# Designing a nanobody against an archaeal RNA-processing protein

Target, an RNA-processing protein from a Micrarchaeota archaeon (possibly one domain of it): MMEMIRIPEERVGELIGEEGKNKKRIEEHFDVKISVKDEGEVTIEGEGADAFFAKDVVHAIGRGFKMGEAVKLFKDNYLFHVIDLRDQFNTDNARKRMKGRVIGEKGKIKTEIEQSTDADLCIYGHTVAIIAPAEMMEFAKEAVFKILDGAPHTTVLNYLKKVRGVKLAIKLKG

Starting binder, a nanobody (VHH): QVQLQESGGGLVQAGGSLRLSCAASGSISSDDFMGWYRQAPGKQREFVAISVTRIKAEAGSVKGRFTISRDNAKNTVYLQMNSLEPEDTAVYYCNVNTDDGEYWGQGTQVTVSA

Predicted structure:
Amino acid sequence: MMEMIRIPEERVGELIGEEGKNKKRIEEHFDVKISVKDEGEVTIEGEGADAFFAKDVVHAIGRGFKMGEAVKLFKDNYLFHVIDLRDQFNTDNARKRMKGRVIGEKGKIKTEIEQSTDADLCIYGHTVAIIAPAEMMEFAKEAVFKILDGAPHTTVLNYLKKVRGVKLAIKLKG
Amino acid sequence: QVQLQESGGGLVQAGGSLRLSCAASGSISSDDFMGWYRQAPGKQREFVAISVTRIKAEAGSVKGRFTISRDNAKNTVYLQMNSLEPEDTAVYYCNVNTDDGEYWGQGTQVTVSA
Repeated sequence: MMEMIRIPEERVGELIGEEGKNKKRIEEHFDVKISVKDEGEVTIEGEGADAFFAKDVVHAIGRGFKMGEAVKLFKDNYLFHVIDLRDQFNTDNARKRMKGRVIGEKGKIKTEIEQSTDADLCIYGHTVAIIAPAEMMEFAKEAVFKILDGAPHTTVLNYLKKVRGVKLAIKLKG
Repeated sequence: QVQLQESGGGLVQAGGSLRLSCAASGSISSDDFMGWYRQAPGKQREFVAISVTRIKAEAGSVKGRFTISRDNAKNTVYLQMNSLEPEDTAVYYCNVNTDDGEYWGQGTQVTVSA
């Protein structure tokens, strides 16, 4: 099985890592072969689902996540999702405004989403990307979409308060 | 004020199925959390399932056997319980969590015989 993905050229360094350590770590974990061209073309060769899972890690790095964050996708209970702001906002100013709203003053809104859902959010280029536990991903996505749909931050924070209650109930079952 | 009425409980043999319903009085939006908890005698109330917007989540102990669903037009949440086991015996409570407060139903007894 061969998977192909293009990532921004400026992200190639993070994918490879110092002395190739990041690339090697991904290859060893998923038992895949990763070939990277300077222009950001990435080819991933491996058996069946291994190449698909490795591609998610490469994609996350391309969307601005550091390797330390992207390694969460080594676990089978973590998911990756990309929200492309160009799907809803057709001007640079609108997209810039929405990125600012997702981050919030001093990063407060981003931090509240991350803490309430155990997610990592990365705002990079035209995207808001999410790494989250499978059971929390839809709650994290909903929080971001509420912001993109124009909800006041107070509405989003109230939603997240209830999400924390559900998260706690799910984890206490364990 | 929101009032909740559960129905659909009863006695069923192991392996059987039941469908619980919870109708809410008052104004409920899709953004309000509606769900199910249960409490067996001598035990703490535990989470079973939750519905908010299009999100549905079930406790691990019932995942794959229980399915939550919701009819926003009727302000009603349902719990389809399949492959019931004696350890599922409990009082099942409907819960609604709104910005104005959290509300609980009276409960409906589910008893699963061996």

Numbering runs sequentially along each chain, without an antibody scheme. The binder ends at position 114, so every higher number below belongs to the target.

The site was a largely helical surface near the target's C-terminus. The binder's F33, in CDR1, lay against Y159, K162 and V166, while D31 formed a salt bridge with K146 but sat close to the like-charged E142. In CDR2, I50 touched V166, T53 touched E142, and I55 rested on E138, F139 and E142. In CDR3, N97 leaned on K162 and D99 paired with its charge. Framework residue F47 covered A169 and I170.

All structures and outcomes here were computed, and none was measured in an assay. Each design was built on the running best, initially the starting binder, and compared with it.

## Design 1: F33→W and T53→R

With F33→W and T53→R adopted, the binder was predicted to bind much more loosely. No reliable placement on the target emerged. Tryptophan may have been too bulky for the space F33 filled among Y159, K162 and V166, or arginine too long beside E142 despite its complementary charge. Neither replacement was kept.

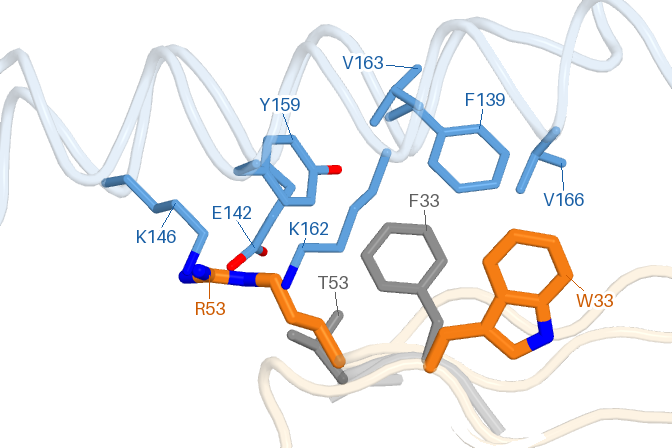
F33→W and T53→R near target E142, Y159, K162 and V166, with old side chains gray, new ones orange and target residues blue. In every panel, a dashed line is a polar contact in that particular model; only those that persist from model to model count as bonds in the text.

## Design 2: N97→S

Under N97→S, the modelled interaction was disfavoured. Asparagine had rested against the target's K162, whereas the serine variant had no dependable bound structure. A shorter polar side chain probably covered less of the lysine's hydrocarbon stalk. The starting binder remained the running best.

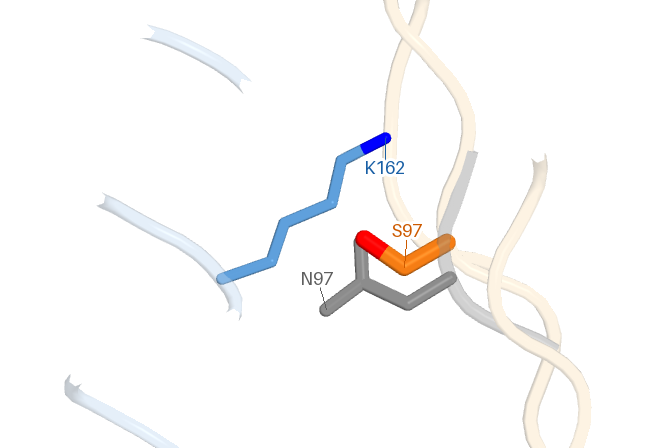
N97→S beside target K162.

## Design 3: I55→E and N97→D

Versus the running best, the variant with I55→E and N97→D was predicted to be by far the weaker binder. Its position on the target was uncertain. Glutamate brought negative charge to a spot flanked by the target's E138 and E142, making repulsion a plausible cause. Aspartate might have paired with K162, but its separate effect was unknown. Both were dropped.

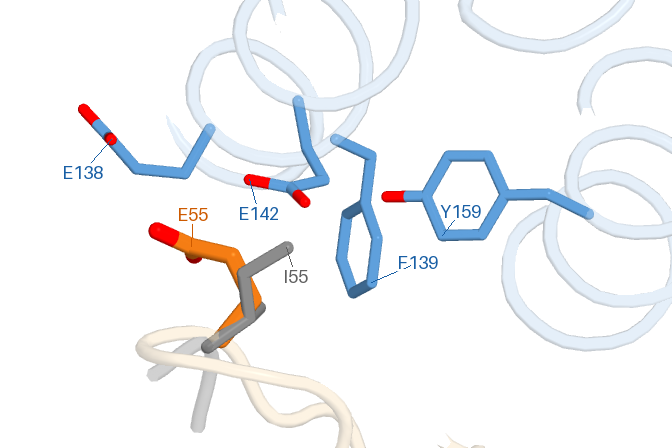
I55→E among target E138, F139 and E142.

## Design 4: F33→Y, T53→I and D99→N

Together, F33→Y, T53→I and D99→N greatly destabilized the computed complex, leaving no trustworthy arrangement to inspect. Tyrosine added a hydroxyl to the ring near the target's V166, isoleucine removed one near E142, and asparagine gave up the charge that had paired with K162. Any of these could have been costly, and all were discarded.

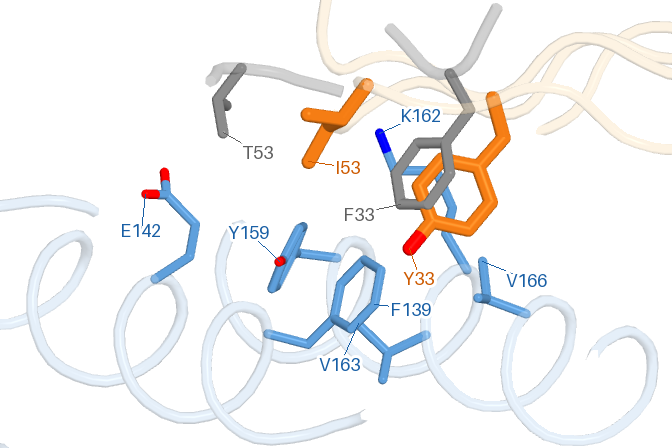
F33→Y and T53→I near target E142, Y159, K162 and V166.

## Design 5: F33→A, T53→H and N97→L

With F33→A, T53→H and N97→L, the binder was expected to hold the target more loosely. The prediction did not settle on a binding mode. Alanine removed the ring that had covered the target's Y159, K162 and V166, which may have masked any effect of histidine near E142 or leucine near K162. The running best stood.

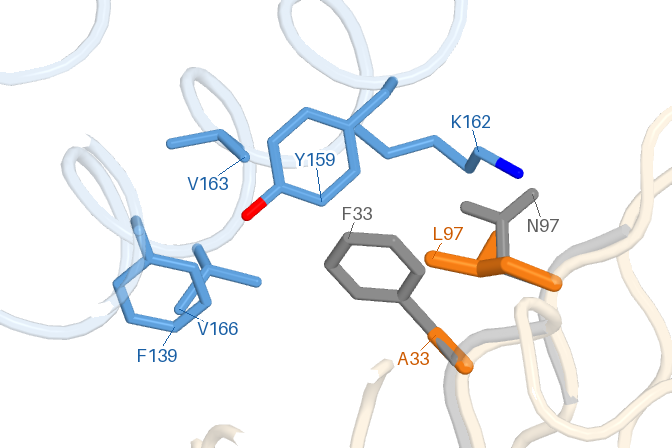
F33→A and N97→L near target Y159, K162 and V166.

## Design 6: F33→D, I50→L and T53→I

For F33→D, I50→L and T53→I, the computed result was a large loss of binding. Again the complex could not be modelled with confidence. Aspartate put a charge where a ring had lain against the target's Y159 and V166, and shielding a charge from water is usually expensive. The reshaped side chains beside V166 and E142 may also have contributed. None went forward.

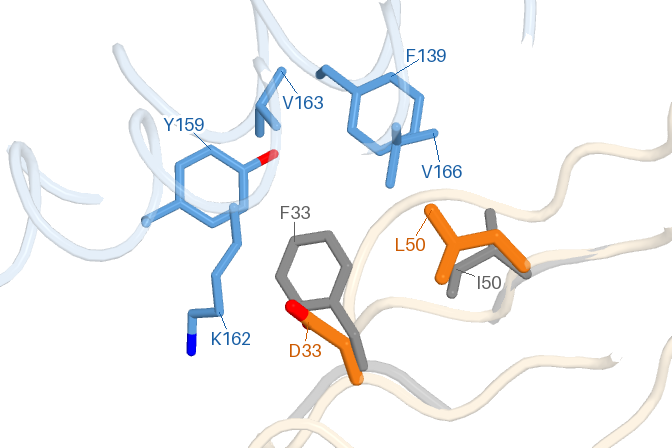
F33→D and I50→L near target F139, Y159 and V166.

## Design 7: I55→V

Once I55→V was adopted, the binder was predicted to bind more tightly. Valine, one carbon smaller, still touched the target's E138, F139 and E142, so the differences lay elsewhere. The binder's F33 reached V163, I50 reached F139, and V52 met Y159. Meanwhile D31 was no longer close to the like-charged E142, and T53 stopped packing against that glutamate.

The smaller side chain may have let the binder settle closer to the nonpolar surface. This design became the running best.

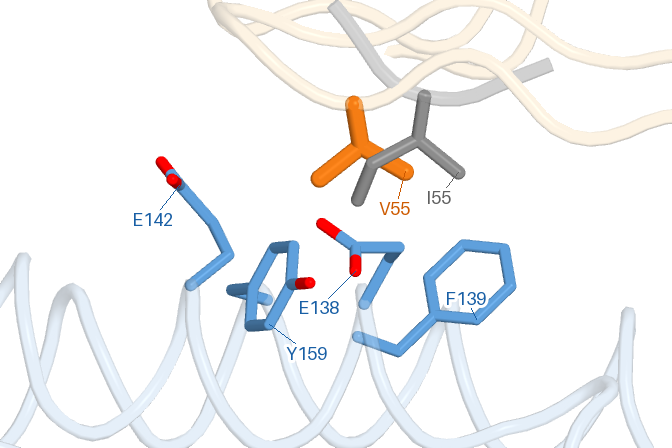
I55→V among target E138, F139, E142 and Y159.

## Design 8: D31→S and A57→V

Under D31→S and A57→V, the predicted interaction was favoured. Serine gave up the salt bridge to the target's K146 and only grazed that residue. Valine lay against F139, as alanine had, but offered the ring more nonpolar surface. That may have explained the gain, although neither replacement was tested alone. The K146 salt bridge appeared dispensable, and both replacements were carried forward.

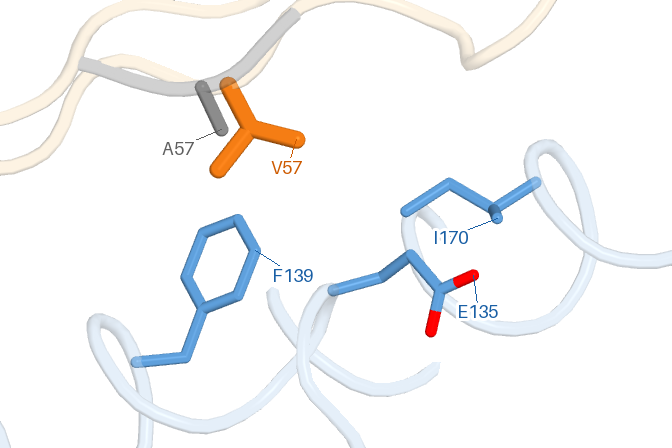
A57→V near target E135, F139 and I170.

## Design 9: N97→V, D99→L and E102→M

Versus the running best, the variant with N97→V, D99→L and E102→M was the stronger binder in the model. Valine kept the contact with the target's K162 and added G165 and V166. Leucine traded the K162 salt bridge for packing along N158, K161 and K162. Methionine lay over G165 and A169, whereas glutamate had made no lasting contact.

K162 found new polar partners in the binder's CDR1: a salt bridge from D32, and backbone and side-chain hydrogen bonds from S31. The binder lost the contacts of F47 with A169 and V52 with Y159, along with a hydrogen bond from T53 to E142.

Glycine and alanine leave a helix face open, and lysine has a long nonpolar stalk, which probably suited a more hydrophobic CDR3. All three replacements were kept.

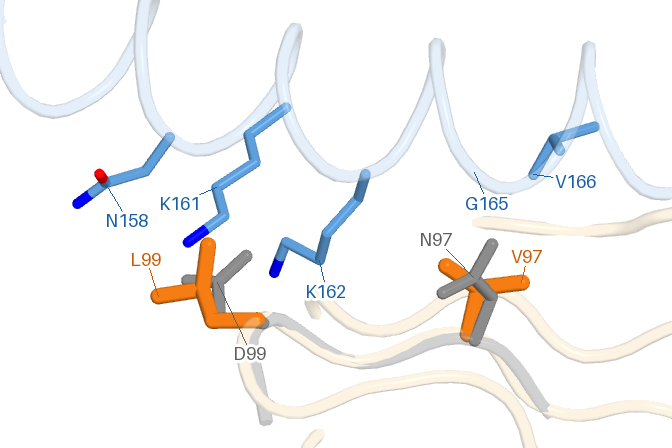
D99→L and N97→V along target N158, K161, K162, G165 and V166.

## Design 10: V97→W and M102→Y

V97→W with M102→Y severely destabilized the predicted complex. No credible bound arrangement remained. Compact valine and flexible methionine had fitted against the target helix around G165, and large, rigid rings may have been unable to lie so close. Both were set aside.

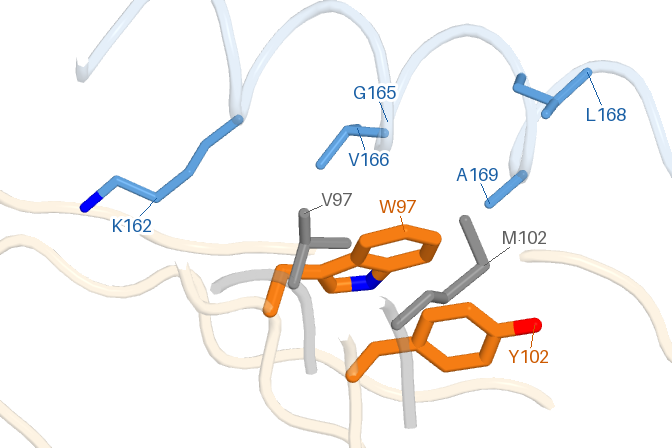
V97→W and M102→Y near target K162, G165, V166 and A169.

## Design 11: V55→I and V97→N

With the reversions V55→I and V97→N, the binder was expected to bind far more loosely. Isoleucine kept the target's E142 but exchanged E138 and F139 for Y159. Asparagine still touched K162 and hydrogen-bonded to its backbone, but lost G165 and V166. The binder's Y37, R45 and R54 also stopped packing on I170, G174 and E142, respectively.

Lost nonpolar contact was a likely cause, though this pair could not show which replacement mattered. Neither was retained.

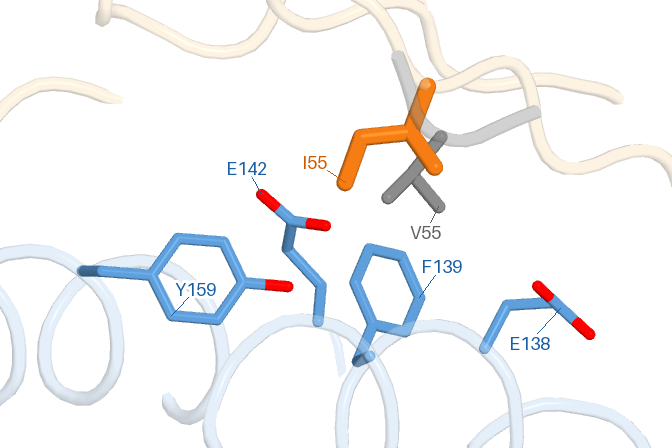
V55→I among target E138, F139, E142 and Y159.

## Design 12: F33→L, T53→S and R54→H

For F33→L, T53→S and R54→H, the prediction was a steep loss relative to the running best, with no well-defined complex. F33 had by now spanned the target's F139, Y159, K162, V163 and V166, a patch that leucine may have been too small to cover. Histidine, shorter and mostly neutral, was unlikely to preserve R54's salt bridges to E142 and D149. T53 had only brushed E142. The running best was unchanged.

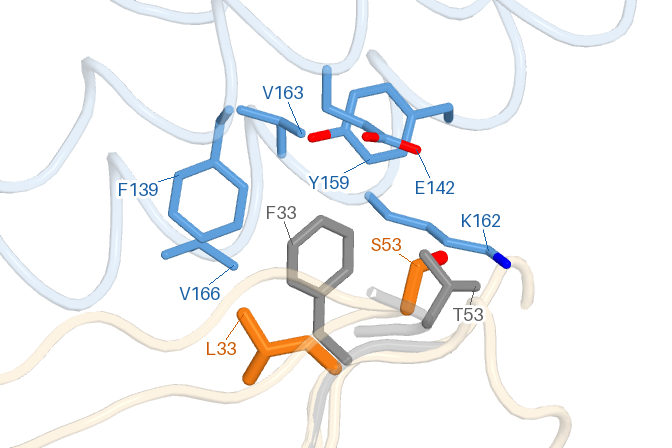
F33→L and T53→S near target F139, E142, Y159 and V166.

## Design 13: S31→Q, T53→S and V55→I

Once S31→Q, T53→S and V55→I were adopted, the modelled binder held the target more tightly. Glutamine kept the backbone hydrogen bond to the target's K162 but lost serine's side-chain bond. S53 made no persistent contact, and isoleucine retained F139 and E142 while releasing E138. Elsewhere, the binder's M102 gained L168, and R54 lost its packing on E142 and its salt bridge to D149.

These contacts did not readily explain the gain. All three replacements entered the running best.

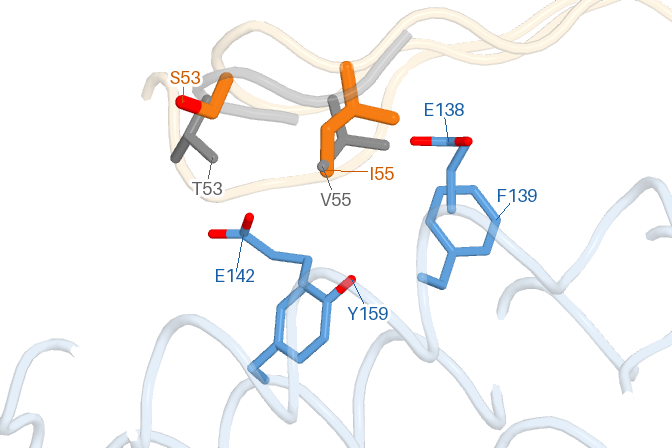
V55→I and T53→S near target E138, F139, E142 and Y159.

## Design 14: D32→Y and I55→V

Under D32→Y and I55→V, the computed interaction was strongly disfavoured. The binder could not be placed reliably. Tyrosine removed the charge that had paired with the target's K162, while valine shortened the side chain against F139 and E142. Since valine had served well there earlier, the lost salt bridge was the likelier cause. Neither replacement was kept.

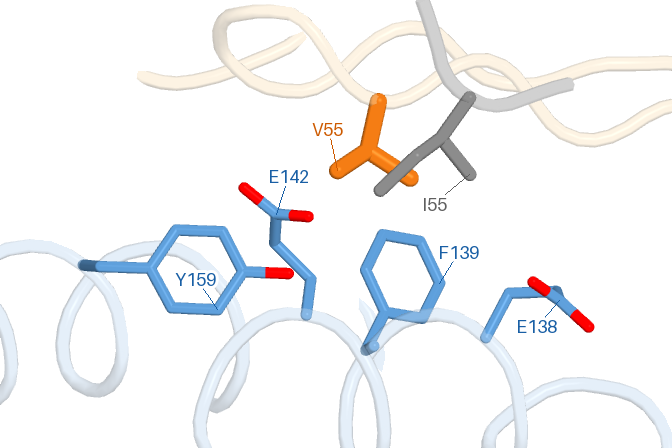
I55→V beside target E138, F139 and E142.

## Design 15: V97→N

Versus the running best, V97→N was predicted to give a much weaker binder. As in design 11, asparagine touched the target's K162 and hydrogen-bonded to its backbone but lost G165 and V166. The binder's Y37 also left I170, and M102 left L168.

This single replacement isolated the value of valine: the added hydrogen bond apparently could not repay the lost nonpolar packing. V97 stayed.

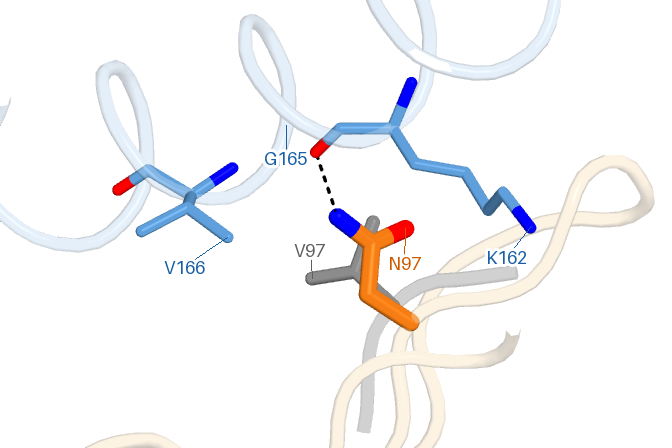
V97→N beside target K162, G165 and V166.

## Design 16: D32→E, L99→I and M102→D

Combining D32→E, L99→I and M102→D sharply destabilized the modelled complex, and no convincing binding mode survived. Aspartate put a charge where methionine had covered the target's G165, L168 and A169, the most obvious mismatch. Glutamate's extra length may have disturbed the K162 salt bridge. Isoleucine's different branching could have upset L99's packing on N158, K161 and K162, or its backbone hydrogen bond to K161. All were discarded.

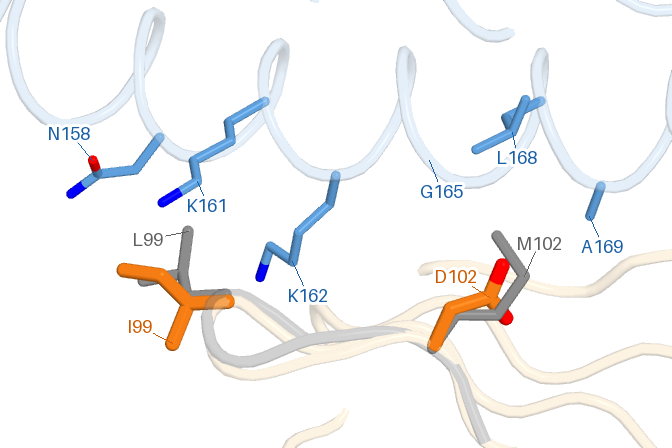
L99→I and M102→D along target K161, K162, G165, L168 and A169.

## Design 17: F33→I and I55→L

With F33→I and I55→L, the binder was predicted to bind more loosely. Isoleucine kept the target's K162, V163 and V166 but missed the aromatic F139 and Y159. Leucine retained F139 and E142 and added E138, while the binder's I50 shifted from V166 to I170. Losing ring-to-ring contact was a plausible cause, though not an isolated one. Neither replacement was adopted.

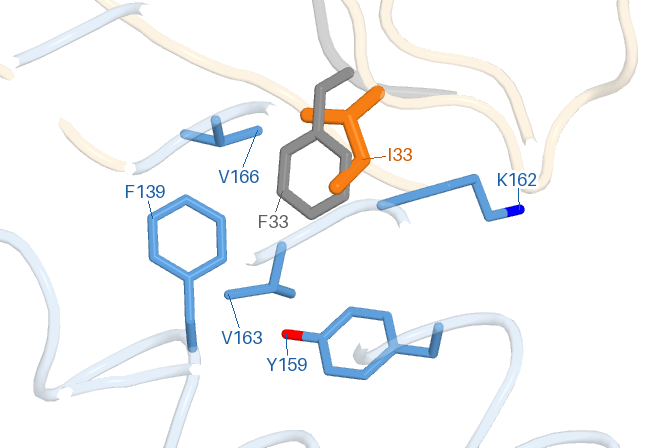
F33→I among target F139, Y159, K162, V163 and V166.

## The final binder and what the target favoured

The overall best was design 13: QVQLQESGGGLVQAGGSLRLSCAASGSISSQDFMGWYRQAPGKQREFVAISVSRIKVEAGSVKGRFTISRDNAKNTVYLQMNSLEPEDTAVYYCNVVTLDGMYWGQGTQVTVSA

It differed from the start by D31→Q, T53→S, A57→V, N97→V, D99→L and E102→M. Its interface was confidently modelled, and its predicted binding was far stronger.

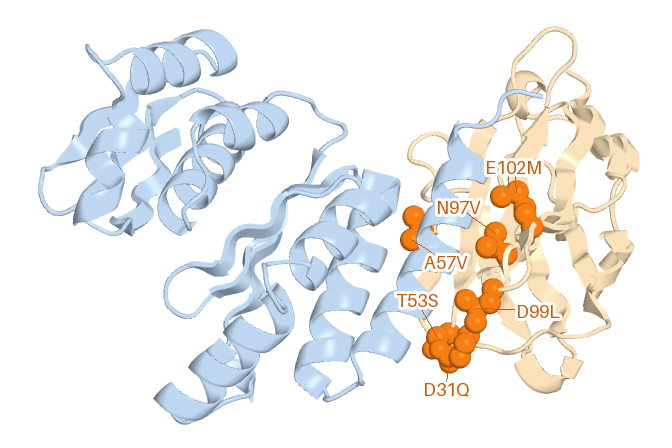
The whole final complex, with the target pale blue, the binder pale orange and side chains that differ from the start as orange spheres.

The predictions favoured a nonpolar core centred on the binder's F33, against the target's F139, Y159, K162, V163 and V166. Every design that replaced this phenylalanine fared worse, though each carried other replacements too. Aliphatic residues at binder positions 50, 55 and 57 surrounded F139, with the choice of valine or isoleucine at 55 apparently depending on context.

In CDR3, they favoured compact V97 against K162, G165 and V166, L99 along N158, K161 and K162, and flexible M102 over G165, L168 and A169. The target's K162 was best served by nonpolar cover on its stalk, a salt bridge from D32 and a backbone hydrogen bond from position 31. Framework residues Y37, F47 and W104 extended the interface over A169 and I170.

The clearest thing to avoid was a small polar residue at binder position 97. Less certainly, since they came in combinations, the predictions argued against large rings at 97 and 102, acidic residues at 33, 55 and 102, and replacing D32.